# A minibinder against a Flammeovirgaceae arsenate reductase

The target was an arsenate reductase from Flammeovirgaceae, possibly one domain of it: MHKIGDPSTIELYVRKDEYKDKQTIALAKSLGRNVHVHDIGTDAFTKTIWKDILKKLNLTPKELMNKANPYYQKNIRGKDFDSEGWLDVLMHHPFLIKAPIAVWKNKVKLLNSPQDLLKI

The starting binder had 82 residues: GKVELIERLLARYERAAKKGDEKDMAKVIKEGRKAFGDPFLELLVDFMEGDDFEDDLSDDERMRKTSKKRIKAIEKLLKRLA

The predicted pose of the binder on its target:
């Protein structure tokens, strides 16, 4: 259990079955950080959590979706919603959320490679 | 020497990654960064990137590909350390 306010703790939102995400966890642990892992594929999340992450990333819900995913291409591409509607789409299709996402000291970063952890 | 240590660290990392053992992967990262600095971390990220998109290879082809990857990685790191 992590101490509240521990500056060495990093929250990682990952897909535990993805190799890239395992490397991200390993890098975070190698830096001596306490790592709290959230599995996007199995864990439950609130709209409030995702709204906060999106705000700190300065991204819309649509921009946080993996548009290369075949489901998005087949079922979502070309549709238009308002901001709250896109958030609903994101929440109903968590497998579309881009990962990994790192949260440390109120900063949020969407990681393109594990090395991006060094830039937080 | 350097080559032998790099090769052992890459082999450990690959084994740990196949098992999903993030703790042992982290130990390898720590040891490699201590010995060779941050260039070692960049090497490890590049070294493992290809495994996510492996073709349907025979066992012999896979072993040859892995050996080539290790040789390339070692050469790249040594050039950066020079």
């Amino acid at each position: 259990m992590h101490k509240i306010g521990d500056p060495s703790t990093i929250e990682l939102y990952v897909r535990k079955d993805e190799y890239k995400d395992k490397q991200t966890i390993a890098l975070a642990k190698s830096l001596g950080r306490n790592v709290h892992v959230h599995d996007i594929g199995t864990d439950a999340f609130t709209k409030t959590i995702w709204k906060d992450i999106l705000k700190k990333l300065n991204l819309t819900p649509k921009e946080l979706m993996n548009k290369a995913n075949p489901y998005y291409q087949k079922n979502i591409r070309g549709k238009d919603f308002d901001s709250e509607g896109w958030l609903d789409v994101l929440m109903h299709h968590p497998f579309l959320i881009k990962a990994p996402i790192a949260v440390w000291k109120n900063k949020v970063k969407l990681l393109n490679s594990p090395q991006d952890l060094l830039k937080i | 020497g350097k080559v032998e240590l790099i090769e052992r660290l890459l082999a450990r990392y690959e084994r740990a990654a196949k098992k999903g053992d993030e703790k042992d992967m982290a130990k390898v990262i720590k040891e490699g960064r201590k010995a060779f600095g941050d260039p070692f971390l960049e090497l490890l990220v590049d070294f493992m990137e290809g495994d996510d998109f492996e073709d349907d290879l025979s066992d012999d082809e896979r072993m040859r590909k892995t050996s080539k990857k290790r040789i390339k990685a070692i050469e790249k790191l040594l050039k950066r350390l020079a």

The site comprised target loop residues D17 and E18, a helical stretch from Y19 to L31, and a second helical patch at P114, Q115 and L118. All structures and outcomes here were computed rather than measured, and real binding may differ.

## Around target S30, Q23 and Q115

K30A shortened a lysine on binder helix 2 that grazed target S30. Of the two, the starting design was the better predicted binder. The mutant could not be placed with confidence, which so slight a contact hardly explained.

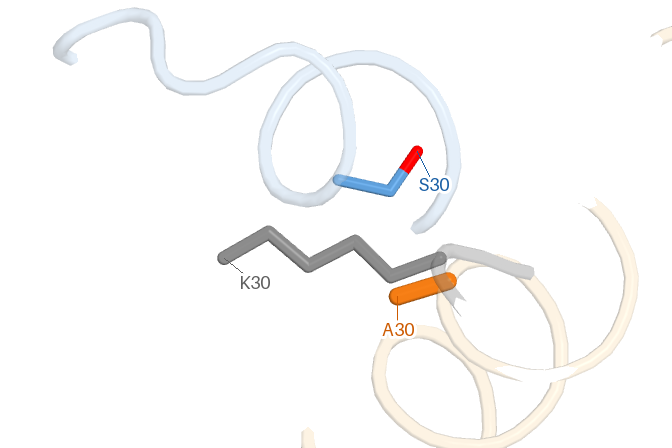
K30A beside target S30, with the old side chain gray, the new one orange and target residues blue. Dashes in these pictures mark polar contacts in a single prediction; the text goes by what most predictions agree on, which may be fewer bonds.

Y13L replaced a helix 1 tyrosine that brushed target Q23. The mutant was predicted to bind less strongly than the running best. No reliable pose emerged; perhaps leucine lacked the reach or polar tip to meet the glutamine.

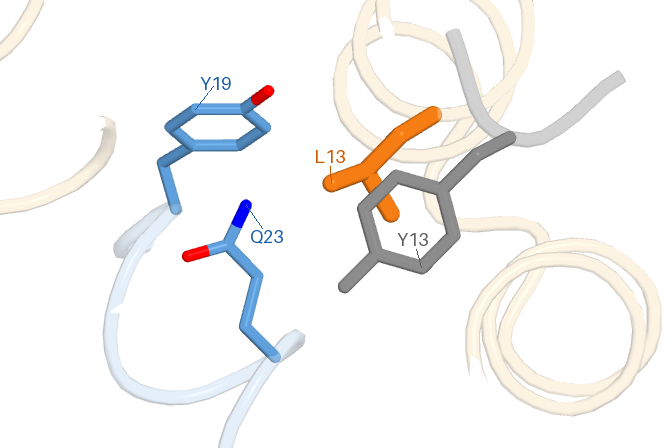
Y13L with target Y19 and Q23.

E42N changed a helix 3 glutamate at the fringe of target Q115. The computed verdict was impaired binding. The docking became uncertain, and the contacts did not reveal whether length or charge mattered.

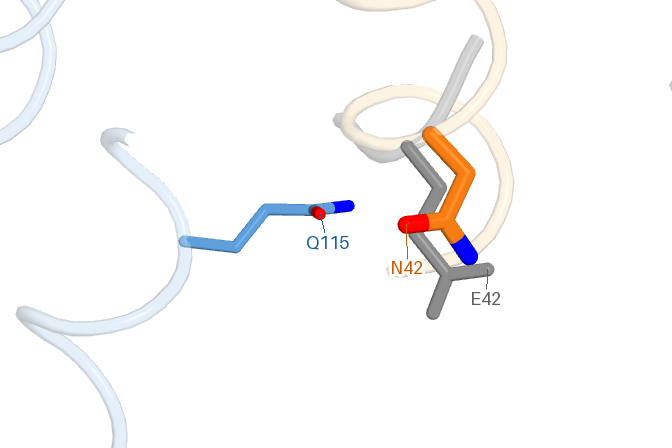
E42N laid onto the earlier pose, with target Q115.

K30R put arginine in place of the binder lysine grazing target S30. Predicted affinity was about the same, so lysine stayed. Arginine rested against target S30 and hydrogen-bonded to the backbone of target K29, suggesting that either long, basic side chain would serve.

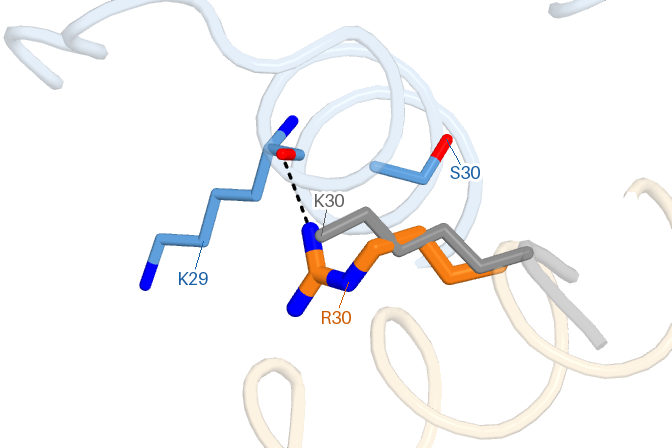
K30R with target K29 and S30.

## Along the target helix from Y19 to S30

D51A removed a helix 3 carboxylate that lay against target Y19. Modelled engagement intensified, and this mutant became the running best. Alanine made no persistent target contact, so the gain may have come from taking a charge away from the aromatic ring, or from steadying the binder helix.

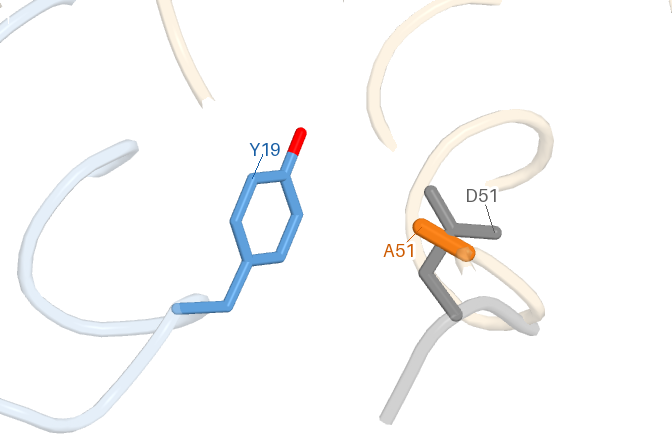
D51A with target Y19.

I29L altered a helix 2 isoleucine seated against target A26, L27 and S30. The running best was by far the better predicted binder. The mutant had no dependable pose, suggesting that this patch needed isoleucine's shape as well as its hydrophobicity.

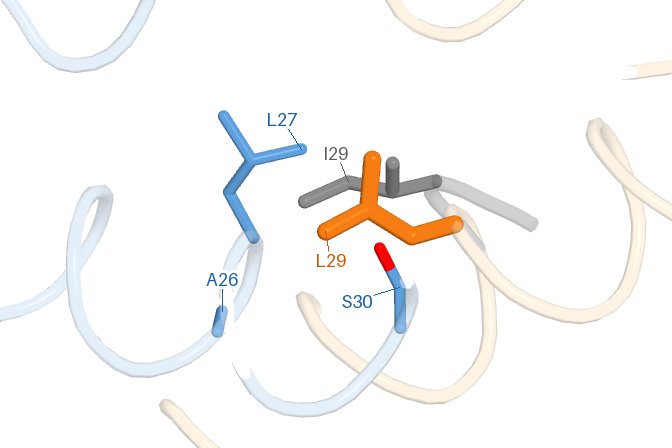
I29L with target A26, L27 and S30.

A26H enlarged a helix 2 alanine that nestled against the target's A26, K29 and S30. The mutant was expected to bind far less strongly. It found no convincing position, probably because an imidazole could not fit where the helices approached so closely.

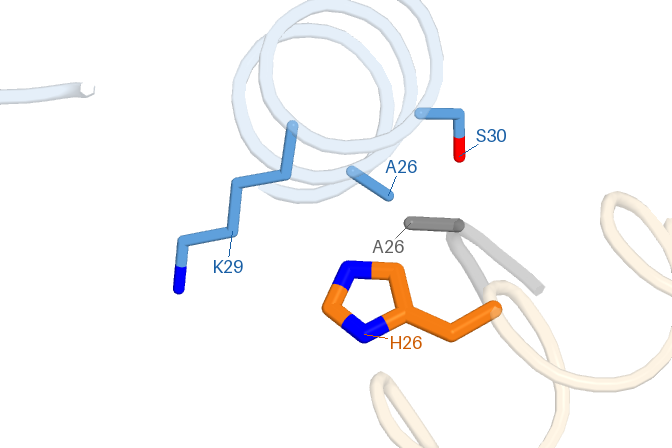
Binder A26H with target A26, K29 and S30.

L44K put a charge in place of a helix 3 leucine that only skimmed target Q23. The prediction was severe impairment. The pose became uncertain; leucine may have supported the binder's own hydrophobic packing, a job poorly suited to lysine.

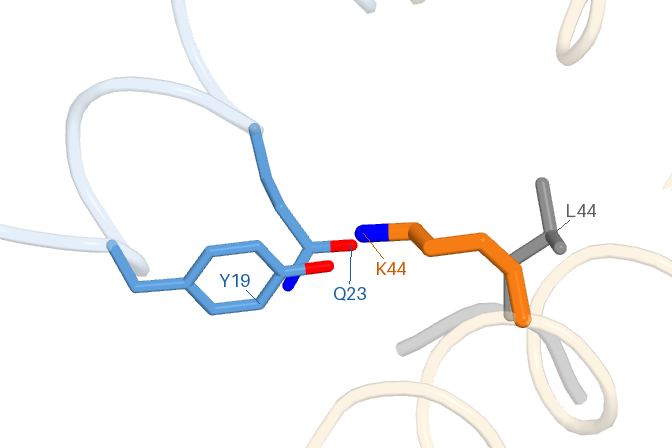
L44K laid onto the earlier pose, with target Y19 and Q23.

E22L replaced a helix 2 glutamate resting on target I25. The prediction flagged a possible affinity loss. Leucine touched target K22 as well as I25, but binder V45 lost its contact with target Q115. An acid may have better suited this lysine-flanked stretch of the target.

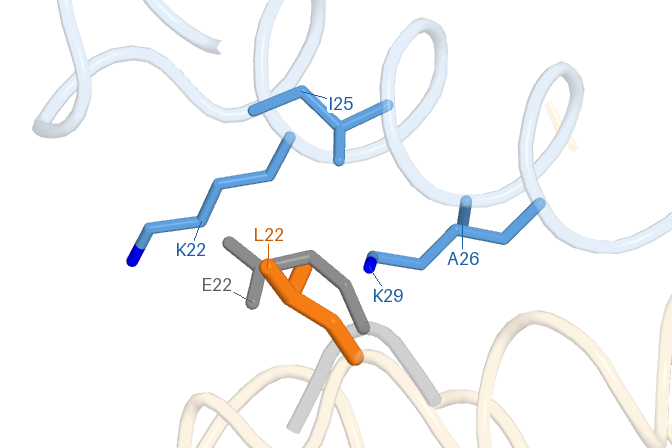
E22L with target K22, I25, A26 and K29.

Y13K exchanged the helix 1 tyrosine, which in the running best now leaned on target Q23 and hydrogen-bonded to it. Predicted engagement waned sharply, and no trustworthy pose remained. Since neither leucine nor lysine could stand in, the ring and its hydroxyl probably mattered.

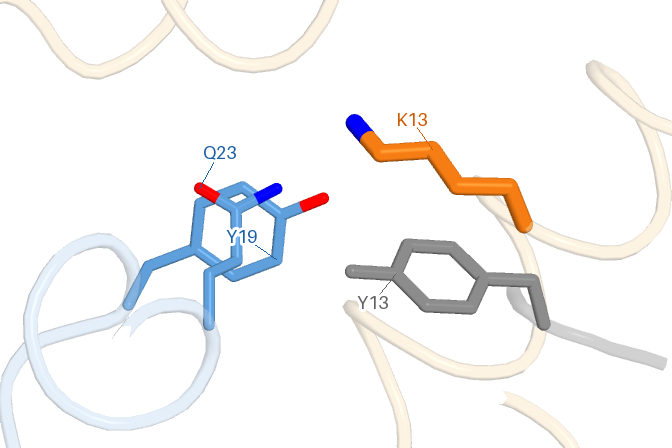
Y13K with target Y19 and Q23.

M25Y introduced a ring where a helix 2 methionine lay across target Q23 and A26. Of the two, the running best was predicted to bind far better. The mutant could not be docked reliably, perhaps because rigid tyrosine could not follow the surface as flexible methionine had.

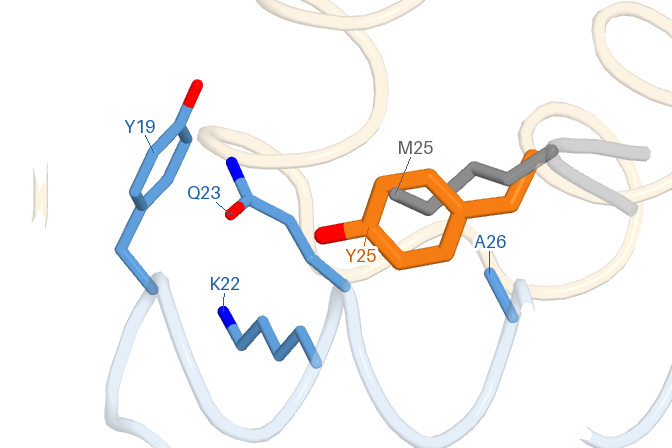
M25Y with target Y19, K22, Q23 and A26.

## Around target Y19 and K22

G20H added a side chain to a binder loop glycine that scarcely reached target K22. The mutant was expected to bind about as strongly as the running best and was not kept. Histidine met that lysine and hydrogen-bonded to it, but the bond may have been worth little in competition with water.

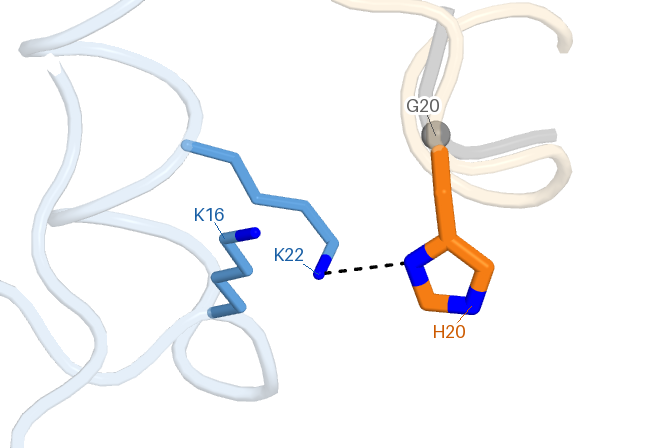
G20H with target K16 and K22.

D52Q replaced a helix 3 aspartate that had no lasting target contact. The computed verdict was a large improvement, and the substitution joined D51A in the running best. Glutamine lay against target Y19 and hydrogen-bonded to its backbone. Elsewhere, binder A17 gained a backbone hydrogen bond to target K22, binder E22 reached target K29, and binder M25 met target K22. The longer, neutral amide probably anchored this end and let the neighbouring surfaces settle together.

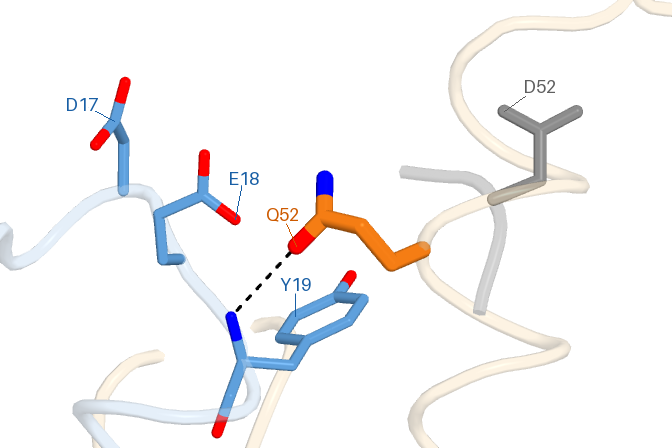
D52Q with target D17, E18 and Y19, the old binder laid onto the new pose.

D55E lengthened a helix 3 aspartate that hydrogen-bonded to target Y19. The prediction pointed to a large affinity loss, with no secure pose. Since the charge was unchanged, the exact placement of the carboxylate seemed to matter.

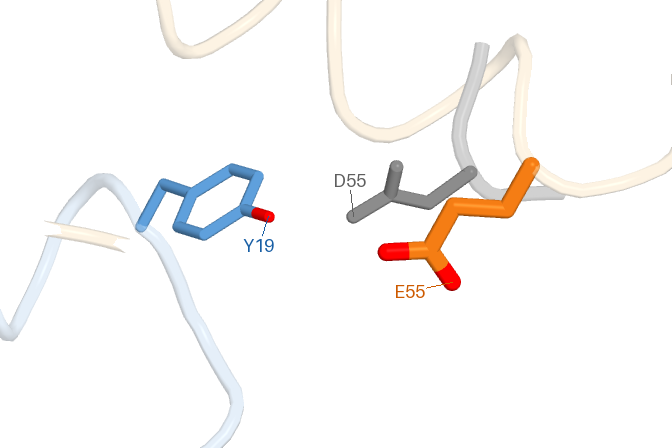
D55E laid onto the earlier pose, with target Y19.

M48I changed the helix 3 methionine spanning target Y19 and Q23. Modelled engagement fell steeply. The mutant's placement was uncertain; a shorter, β-branched side chain presumably could not bridge both residues.

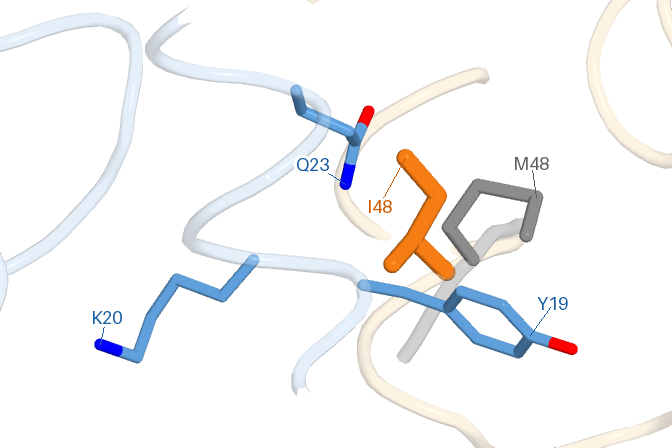
M48I laid onto the earlier pose, with target Y19, K20 and Q23.

## The faces of binder helices 2 and 3

K30A was made again, this time with the binder lysine settled against target S30. The running best was much the better predicted binder. Alanine held no steady contact, and binder E22 lost target K29. Given that arginine had been tolerated earlier, length or positive charge probably helped secure this edge.

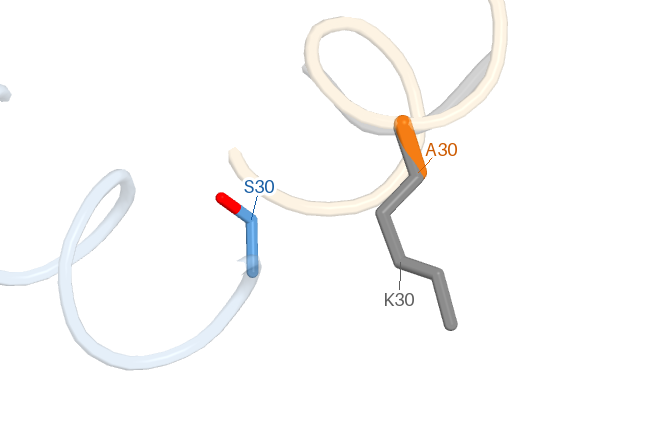
K30A with target S30.

L41I shifted the branch point of a helix 3 leucine touching target L27 and Q115. The mutant was predicted to bind far more weakly, and lacked a credible pose. As at binder position 29, an isomer apparently could not reproduce the fit.

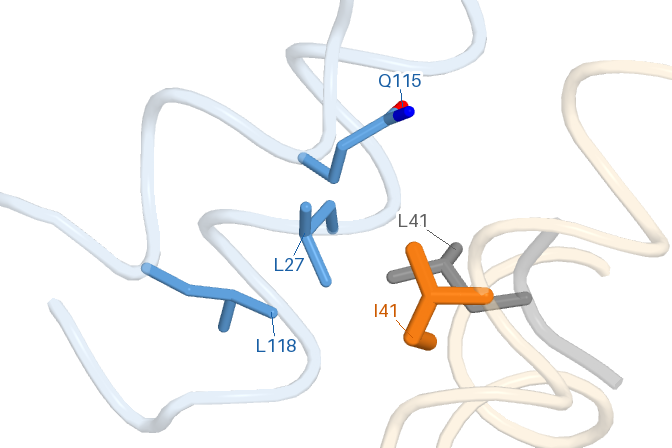
L41I with target L27, Q115 and L118.

D38R reversed the charge of a helix 3 aspartate with no consistent target contact. The computed result was a severe impairment of binding, with no well-defined docking. Interface contacts did not explain this, although aspartate may have stabilized the start of the helix.

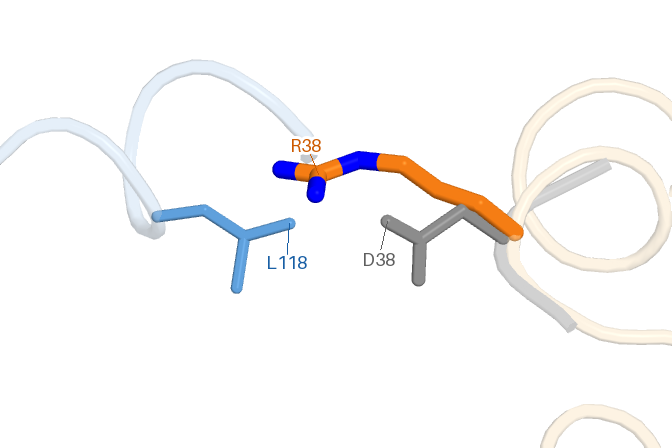
D38R laid onto the earlier pose, with target L118.

M48F placed an aromatic ring where the binder methionine bridged target Y19 and Q23. A large loss of predicted affinity followed. Phenylalanine kept target Y19 but not Q23; binder A17 also lost its backbone hydrogen bond to target K22, and binder E22 its contact with target K29. Together with M48I, this suggested a need for a slender, flexible chain.

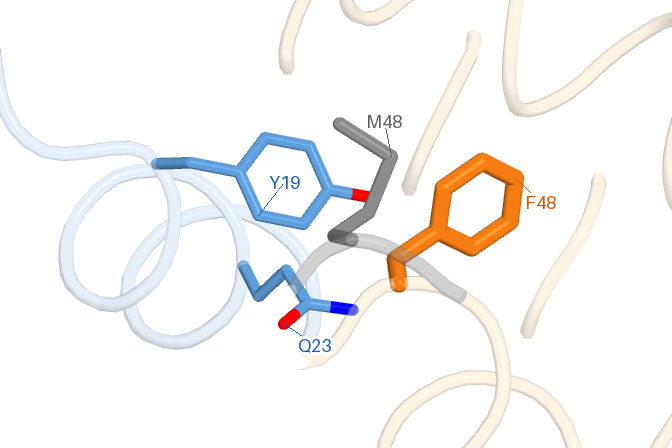
M48F with target Y19 and Q23.

## The whole interface

The best design carried D51A and D52Q: GKVELIERLLARYERAAKKGDEKDMAKVIKEGRKAFGDPFLELLVDFMEGAQFEDDLSDDERMRKTSKKRIKAIEKLLKRLA

It was predicted to bind far better than the start, with a confidently modelled interface in which binder A51 also touched target Y19.

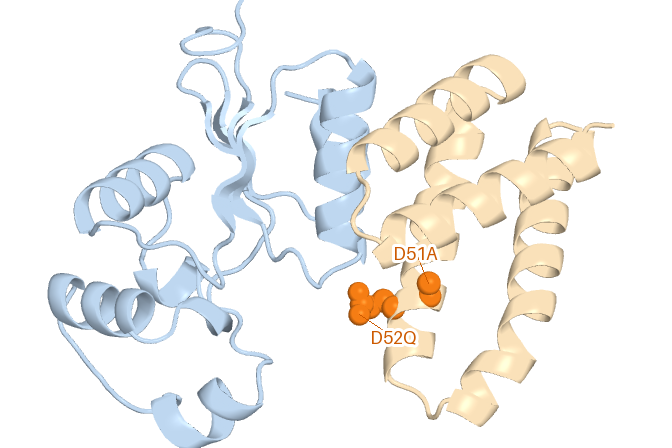
The final complex, with the target pale blue, the binder pale orange and the substituted side chains as orange spheres.

The predictions favored a binder that surrounded target Y19, with flexible methionine at binder position 48, small alanine at 51, glutamine reaching the target backbone from 52, and a short, hydrogen-bonding aspartate at 55. Along the rest of that target helix, they favored binder Y13 and M25 against target Q23, a small A26 at the close approach, and the particular hydrophobic shapes of I29 and L41 against target L27. At the binder's edges, glutamate was preferred at 22 and a long, basic residue at 30.

They argued against rings at binder positions 25, 26 and 48, swaps between leucine and isoleucine at 29 and 41, and aspartates at 51 and 52. They also favored keeping binder D38, E42 and L44 despite their scant contact with the target. An added hydrogen bond at position 20 or 30 brought no predicted gain; the one at 52 came with closer contact across the interface.